# A nanobody against the sulfur carrier protein CysO

The most distinctive residue of this site was a tryptophan near the N-terminus of the target, CysO, an archaeal sulfur carrier protein. Beyond it lay an acidic strand and a helix with both charged and hydrophobic side chains. All structures and outcomes here were computational predictions, and none was tested experimentally.

Target sequence: MVLEKHSWCMPKIRIRFFANFREFTKTGELEIEGDTVREILEMICNKFPGLDKILFTNGKLQPYVNIFLNGENILESNGMDNLLQPGEEIAIFPPVSGG

Starting nanobody: QVQLVESGGGLVQAGGSLRLSCAASGFTLSDVGVRWYRQAPGKEREWVAAISYGGSMKYYADSVKGRFTISRDNAKNTVYLQMNSLKPEDTAVYYCNVLLDVSPGDARLYWGQGTQVTVSA

Residues are numbered sequentially along each chain, not by an antibody scheme. In the starting model, the binder's framework residues Tyr37, Gln39, Arg45, Tyr95 and Trp111 surrounded the target's Trp8. CDR1 and CDR2 faced the helix bearing the target's Glu42, Met43 and Asn46, while CDR3 ran along its strand from Glu31 to Glu33. In each round, a script edited the current lead, the best design up to that point, and the variant was compared with that lead.

## CDR1 and CDR2 beside the helix

Round 1 made the edit Ile51Asn in CDR2, and the variant's predicted affinity for the target decreased sharply. The binder's Ile51 had no consistent contact with the target, yet with asparagine there the nanobody could not be placed with confidence. The edit exchanged a hydrophobic side chain for a polar one, but the contacts did not explain the loss. The starting design remained the lead.

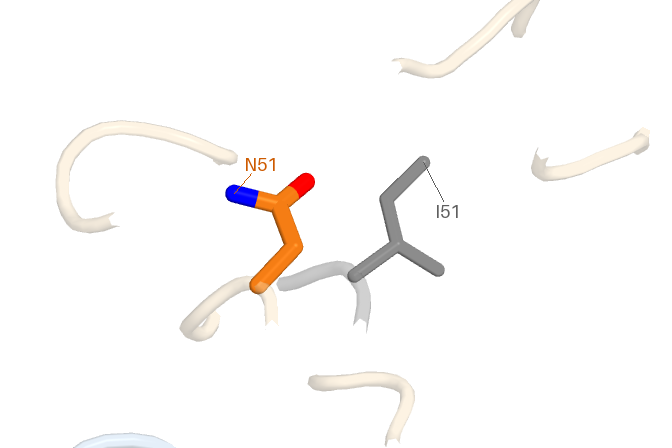
Ile51Asn, with the old side chain in gray and the new one in orange; target residues, blue in the close-ups, are too distant to appear here. These views use one predicted model apiece and draw its polar contacts as dashes; the description keeps to bonds found in a majority of the models.

With Arg35Val and Tyr53Glu applied in round 2, predicted binding was greatly reduced. In the lead, the binder's Arg35 in CDR1 lay against the target's Glu42 and Met43 and formed a salt bridge with Glu42. Its Tyr53 in CDR2 rested on the target's Asn46 and hydrogen-bonded to it through the backbone. Valine cannot form a salt bridge, and glutamate added negative charge near an acidic surface. Either could have cost the variant a reliable pose, and both were dropped.

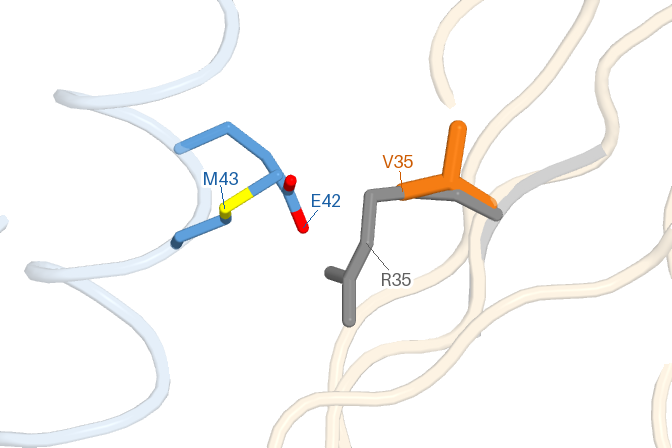
Arg35Val, overlaid on the lead's pose, with the target's Glu42 and Met43.

With Arg35Lys and Leu99Ile in round 3, the binder was predicted to grip the target much worse. Both edits were chemically conservative. Lysine kept the positive charge facing the target's Glu42, though without arginine's broad, flat hydrogen-bonding group. Isoleucine kept a hydrophobic side chain in CDR3, where the binder's Leu99 had touched the target's Ile32. No convincing complex emerged, and this round alone could not separate the two edits. Neither was kept.

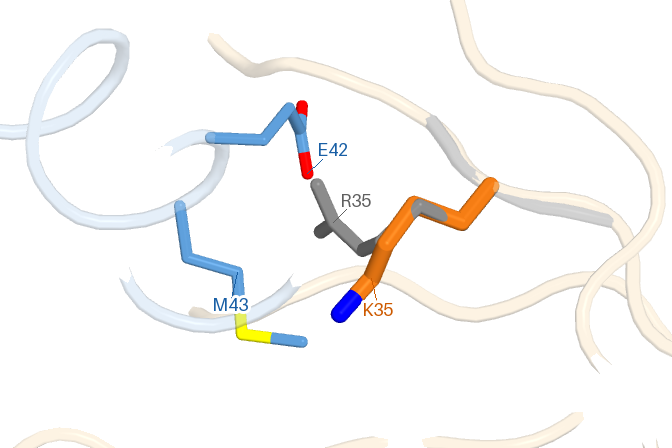
Arg35Lys, overlaid on the lead's pose, with the target's Glu42 and Met43.

## CDR3 along the strand

In round 4 the binder was changed by Leu99Ile alone, and what followed for predicted binding was severe impairment. The contact with the target's Ile32 gave way to an uncertain placement of the whole nanobody. Isoleucine branches closer to the backbone than leucine, which may have fitted poorly in this particular design. The edit was discarded. Because it was enough by itself to cause a large loss, round 3 said little about lysine at position 35.

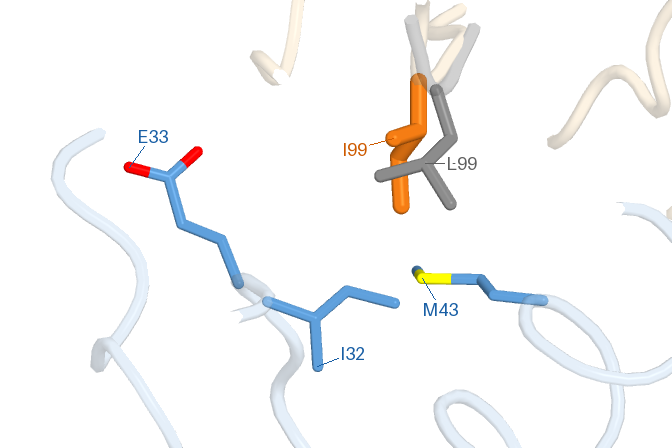
Leu99Ile, overlaid on the lead's pose, with the target's Ile32, Glu33 and Met43.

In silico, round 5's Val102Glu left affinity for the target about the same. Neither valine nor glutamate at this CDR3 position made lasting contact with the target, which probably explains why a new charge was tolerated. The lead was unchanged.

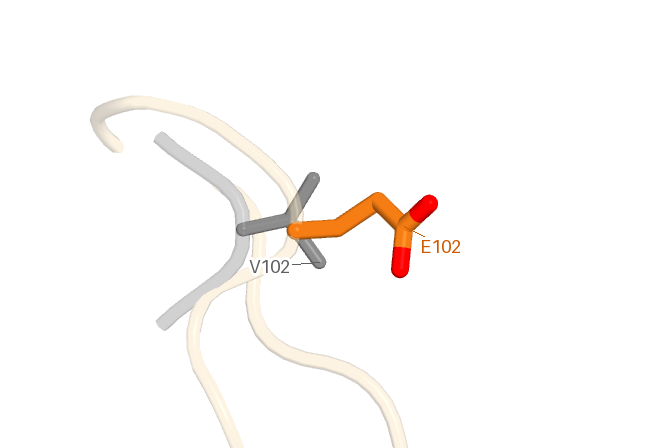
Val102Glu, with no target residue near enough to be drawn.

The modeled complex in round 6 suggested that Gly105Glu greatly loosened binding relative to the current lead. The binder's Gly105 had formed a backbone-to-backbone hydrogen bond with the target's Glu31, and the variant had no dependable pose. Glycine allows backbone shapes that other residues resist, so a side chain may have disturbed this pairing. The added acid would also have been near the target's Glu29 and Glu31. Glycine was retained.

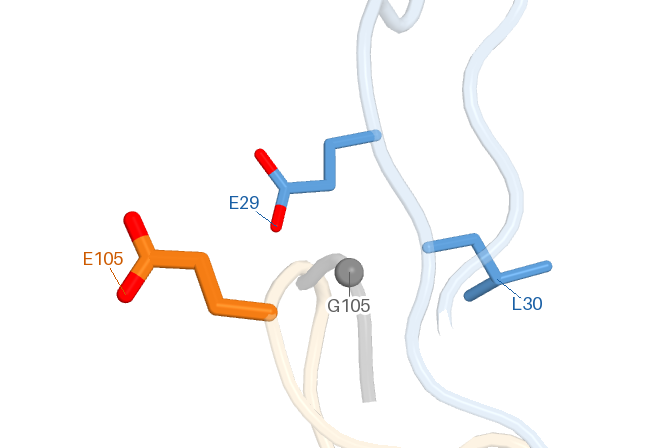
Gly105Glu, overlaid on the lead's pose, with the target's Glu29 and Leu30.

Round 7 tried Leu99Glu, and the variant's computed affinity fell steeply. The edit put a carboxylate where the binder's leucine had met the target's Ile32, and the nanobody no longer docked convincingly. Burying a charge against a hydrophobic residue is costly, which is a plausible cause, although even isoleucine had fared badly in this design. The edit was not carried forward.

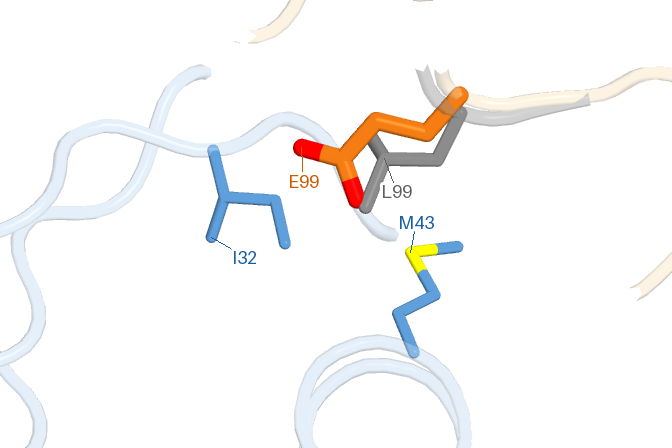
Leu99Glu, overlaid on the lead's pose, with the target's Ile32 and Met43.

With Arg108Lys applied in round 8, binding was expected to be far weaker. The binder's Arg108 in CDR3 had sat close to the target's Lys12, a pairing of like charges that lysine would not relieve. Nothing in these contacts explained why so mild a swap left no trustworthy pose. Arginine stayed.

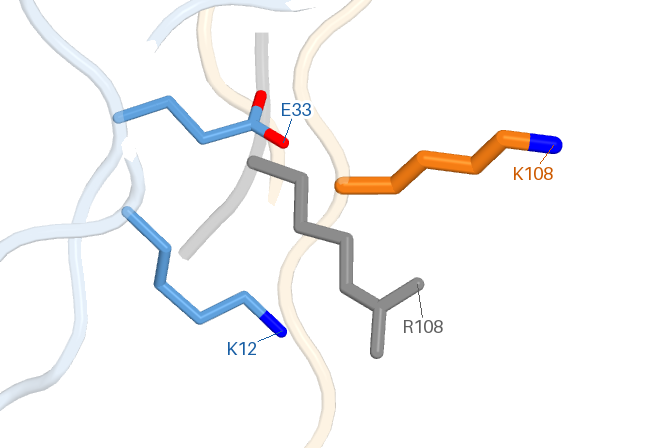
Arg108Lys, overlaid on the lead's pose, with the target's Lys12 and Glu33.

## Around the target's Glu42 and Asn46

With Arg35Met and Ala50Val in round 9, the binder gripped the target far worse in the prediction. Methionine offered length but no charge to pair with the target's Glu42, and valine added bulk in CDR2 where the binder's Ala50 already touched that glutamate. The variant's placement was unreliable, and both edits were dropped. Each replacement of Arg35 had now accompanied a large loss, but always alongside another edit, so the arginine's importance remained an inference.

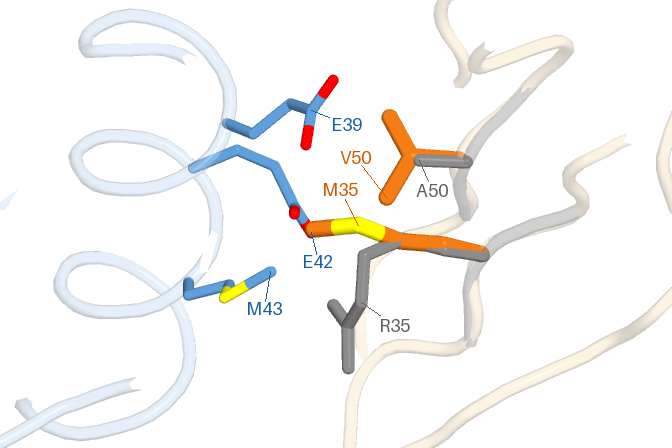
Arg35Met and Ala50Val, overlaid on the lead's pose, with the target's Glu39, Glu42 and Met43.

In round 10 the binder was changed by Tyr53Pro, and the predicted result was enhanced binding. Proline still rested against the target's Asn46, but the backbone hydrogen bond seen with tyrosine was gone. Proline restricts the backbone, so it may have held CDR2 in a suitable shape, outweighing the lost bond. The aromatic ring was evidently dispensable, and this variant became the current lead.

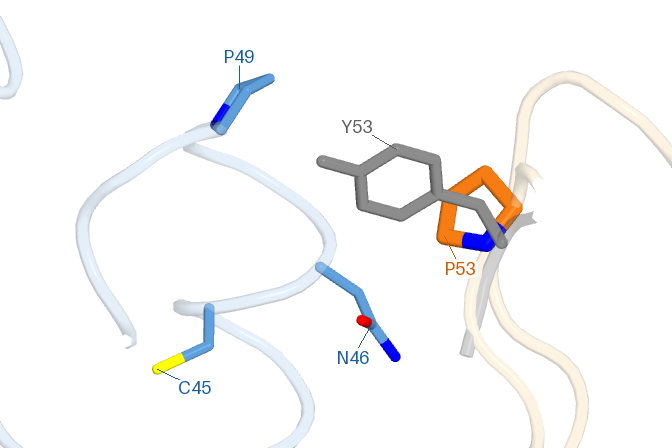
Tyr53Pro with the target's Cys45, Asn46 and Pro49.

In silico, Tyr59His raised affinity for the target in round 11. The binder's Tyr59 in CDR2 had leaned on the target's Glu42, whereas the smaller histidine made no persistent contact. A smaller ring may have left more room around that glutamate, but the contacts alone did not account for the gain. His59 joined Pro53 in the current lead.

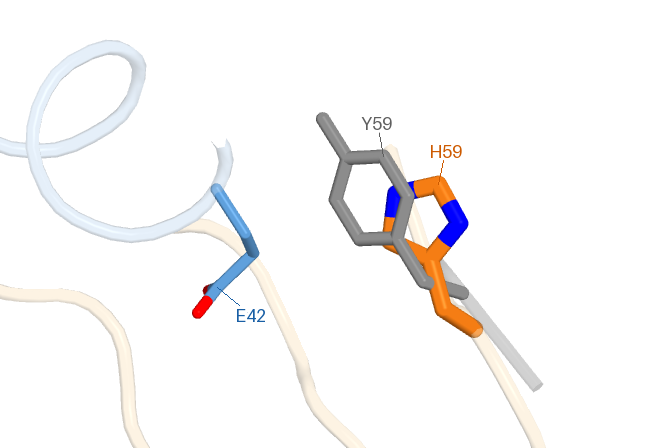
Tyr59His with the target's Glu42.

## CDR3 and CDR2 across strand and helix

Round 12 returned to Leu99Ile, and the modeling suggested that it loosened binding drastically compared with the current lead. The binder's Leu99 now touched both Ile32 on the target's strand and Met43 on its helix. With isoleucine, the pose was again uncertain. Pro53 and His59 had not made room for this edit, and leucine was kept.

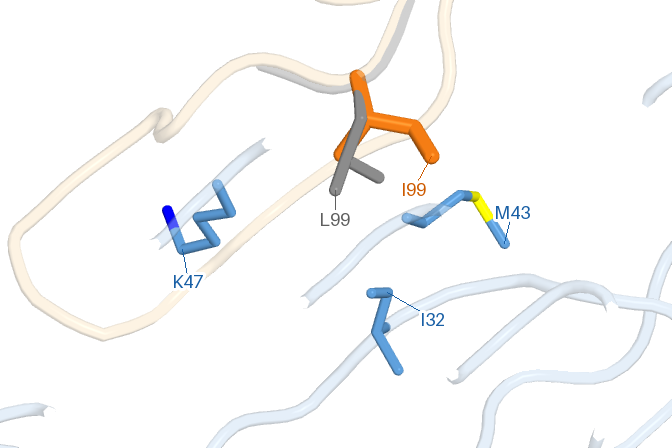
Leu99Ile, overlaid on the lead's pose, with the target's Ile32, Met43 and Lys47.

Round 13 combined Pro53Ala, Leu99Lys, Gly105Phe and Leu109Gly, and the variant's predicted affinity decreased greatly. Alanine removed the binder's proline beside the target's Asn46, lysine brought a charge to the target's Ile32 and Met43, and phenylalanine replaced the glycine paired with its Glu31. The binder's Leu109 had bonded through its backbone to the target's Glu33 and lain against Met10 and Glu33, side-chain packing that glycine cannot supply. No credible pose remained, and no single edit could be blamed. All were discarded.

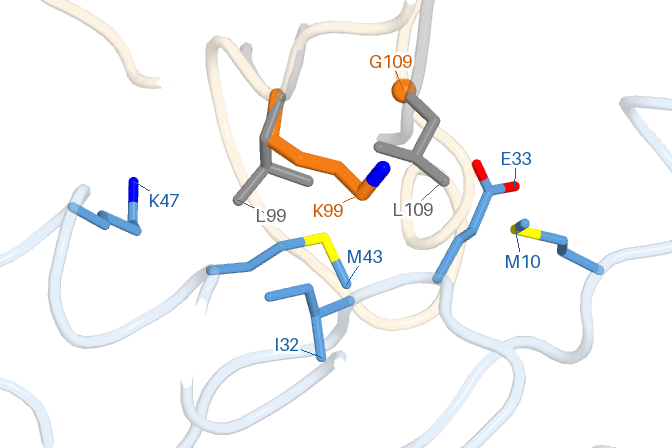
Leu99Lys and Leu109Gly, overlaid on the lead's pose, with the target's Met10, Ile32, Glu33, Met43 and Lys47.

With Val102Glu and Asp106Val applied in round 14, predicted binding was enhanced. The binder's Asp106 had placed a negative charge near the target's Glu31, whereas valine packed against that residue. Glu102 again stayed clear of the target, and elsewhere the binder's Gln39 gained a hydrogen bond to the target's Ser7. Relief of charge repulsion by Asp106Val was the likelier cause, since Val102Glu alone had been neutral, albeit in an earlier lead. Both edits were carried forward.

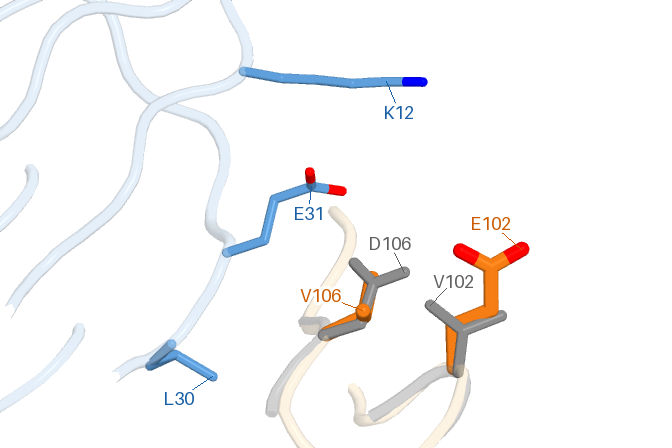
Asp106Val and Val102Glu with the target's Lys12, Leu30 and Glu31.

With Ile51Phe, Ser52Tyr, Asp101Tyr and Arg108Tyr in round 15, the binder was predicted to hold the target far less well. The binder's Ile51 and Ser52 had only grazed the target's Asn46, and large rings there may have crowded the helix. Asp101Tyr removed a salt bridge with the target's Lys47, while Arg108Tyr removed the like charge near its Lys12. Any benefit from the latter was hidden, because the variant could not be placed reliably. The lead stood.

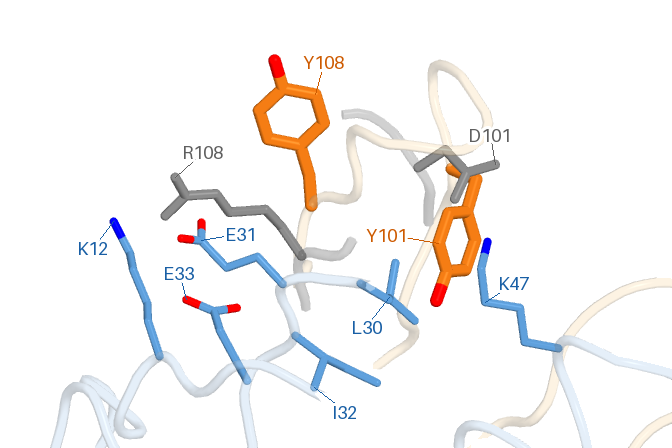
Arg108Tyr and Asp101Tyr, overlaid on the lead's pose, with the target's Lys12, Glu31, Ile32 and Lys47 among the residues drawn.

In round 16 the binder was changed by Ile51Asn, Gly55Glu, Lys58Pro and Leu99Ile, and what followed in the prediction was stronger binding. The pose shifted. The binder's Asn51 made a backbone hydrogen bond to the target's Asn46, and its Ile99 reached the target's Lys47 as well as Ile32 and Met43. In CDR2, Pro58 was out of steady contact, as the lysine had been. Glu55, replacing a glycine with no regular contact, came near the like-charged Asp52 of the target.

The framework and CDR1 also resettled. The binder's Arg35 now touched the target's Asn46, Gln39 traded its bond to the target's Ser7 for packing on Trp8, and Arg45 gained a salt bridge with the target's Glu39. The binder's Tyr37 lost its packing on the target's Met10 and Glu39. Ile51Asn and Leu99Ile had each been very damaging alone, so their fit here probably depended on the surrounding edits and the shifted pose. No edit could be credited individually, and all four entered the current lead.

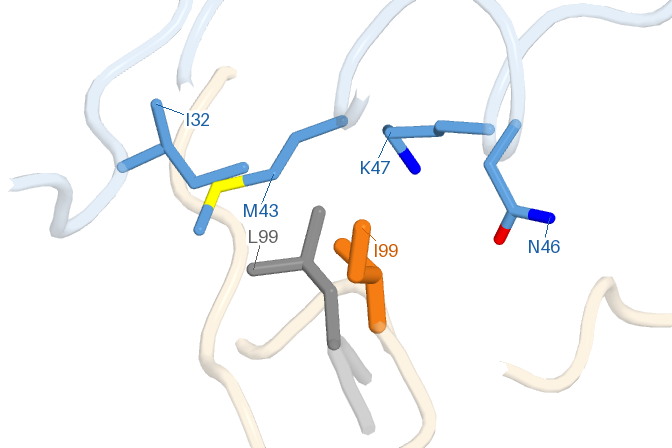
Leu99Ile with the target's Ile32, Met43, Asn46 and Lys47.

## The whole complex

The round 16 variant was the best design overall, with a confidently modeled interface and far better predicted binding than the start. It carried Ile51Asn, Tyr53Pro, Gly55Glu, Lys58Pro, Tyr59His, Leu99Ile, Val102Glu and Asp106Val.

Final nanobody: QVQLVESGGGLVQAGGSLRLSCAASGFTLSDVGVRWYRQAPGKEREWVAANSPGESMPHYADSVKGRFTISRDNAKNTVYLQMNSLKPEDTAVYYCNVILDESPGVARLYWGQGTQVTVSA

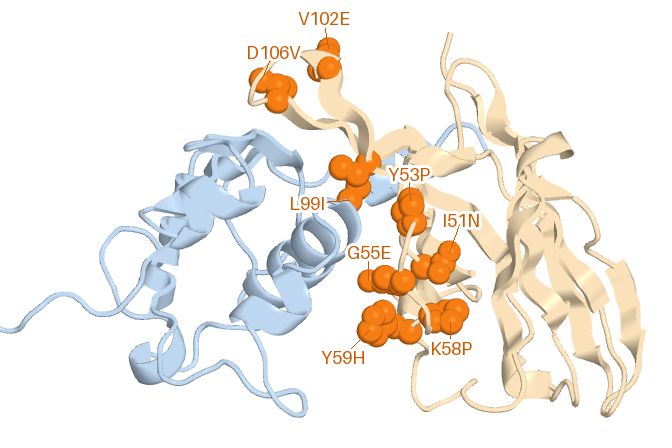
The final complex, with the target in pale blue, the binder in pale orange and the side chains that differ from the start as orange spheres.

## What the target wants from a binder

The predictions favored an aromatic framework surface around the target's Trp8, supplied by the binder's Tyr95 and Trp111 with help from Gln39 and Arg45, although these positions were never edited. They also favored complementary charges: binder Arg35 with target Glu42, binder Arg45 with target Asp35 and Glu39, and binder Asp101 with target Lys47.

Along the strand, the favored CDR3 paired its backbone with the target's Glu31 through Gly105 and Ala107, with an uncharged valine at 106. Aliphatic side chains at binder positions 99 and 109 covered the target's Ile32 and Met43. In CDR2, the favored design had proline at 53 and histidine at 59, with Asn51 and Ser52 hydrogen-bonding to the target's Asn46.

The predictions argued against acidic residues beside the target's Glu31, charge at binder position 99 and replacement of the binder's Gly105 or Arg108. With less certainty, they also argued against giving up Arg35 or adding bulky rings at 51 and 52. Asparagine at 51 and isoleucine at 99 were favored only in combination with other edits, so neither should be expected to help alone.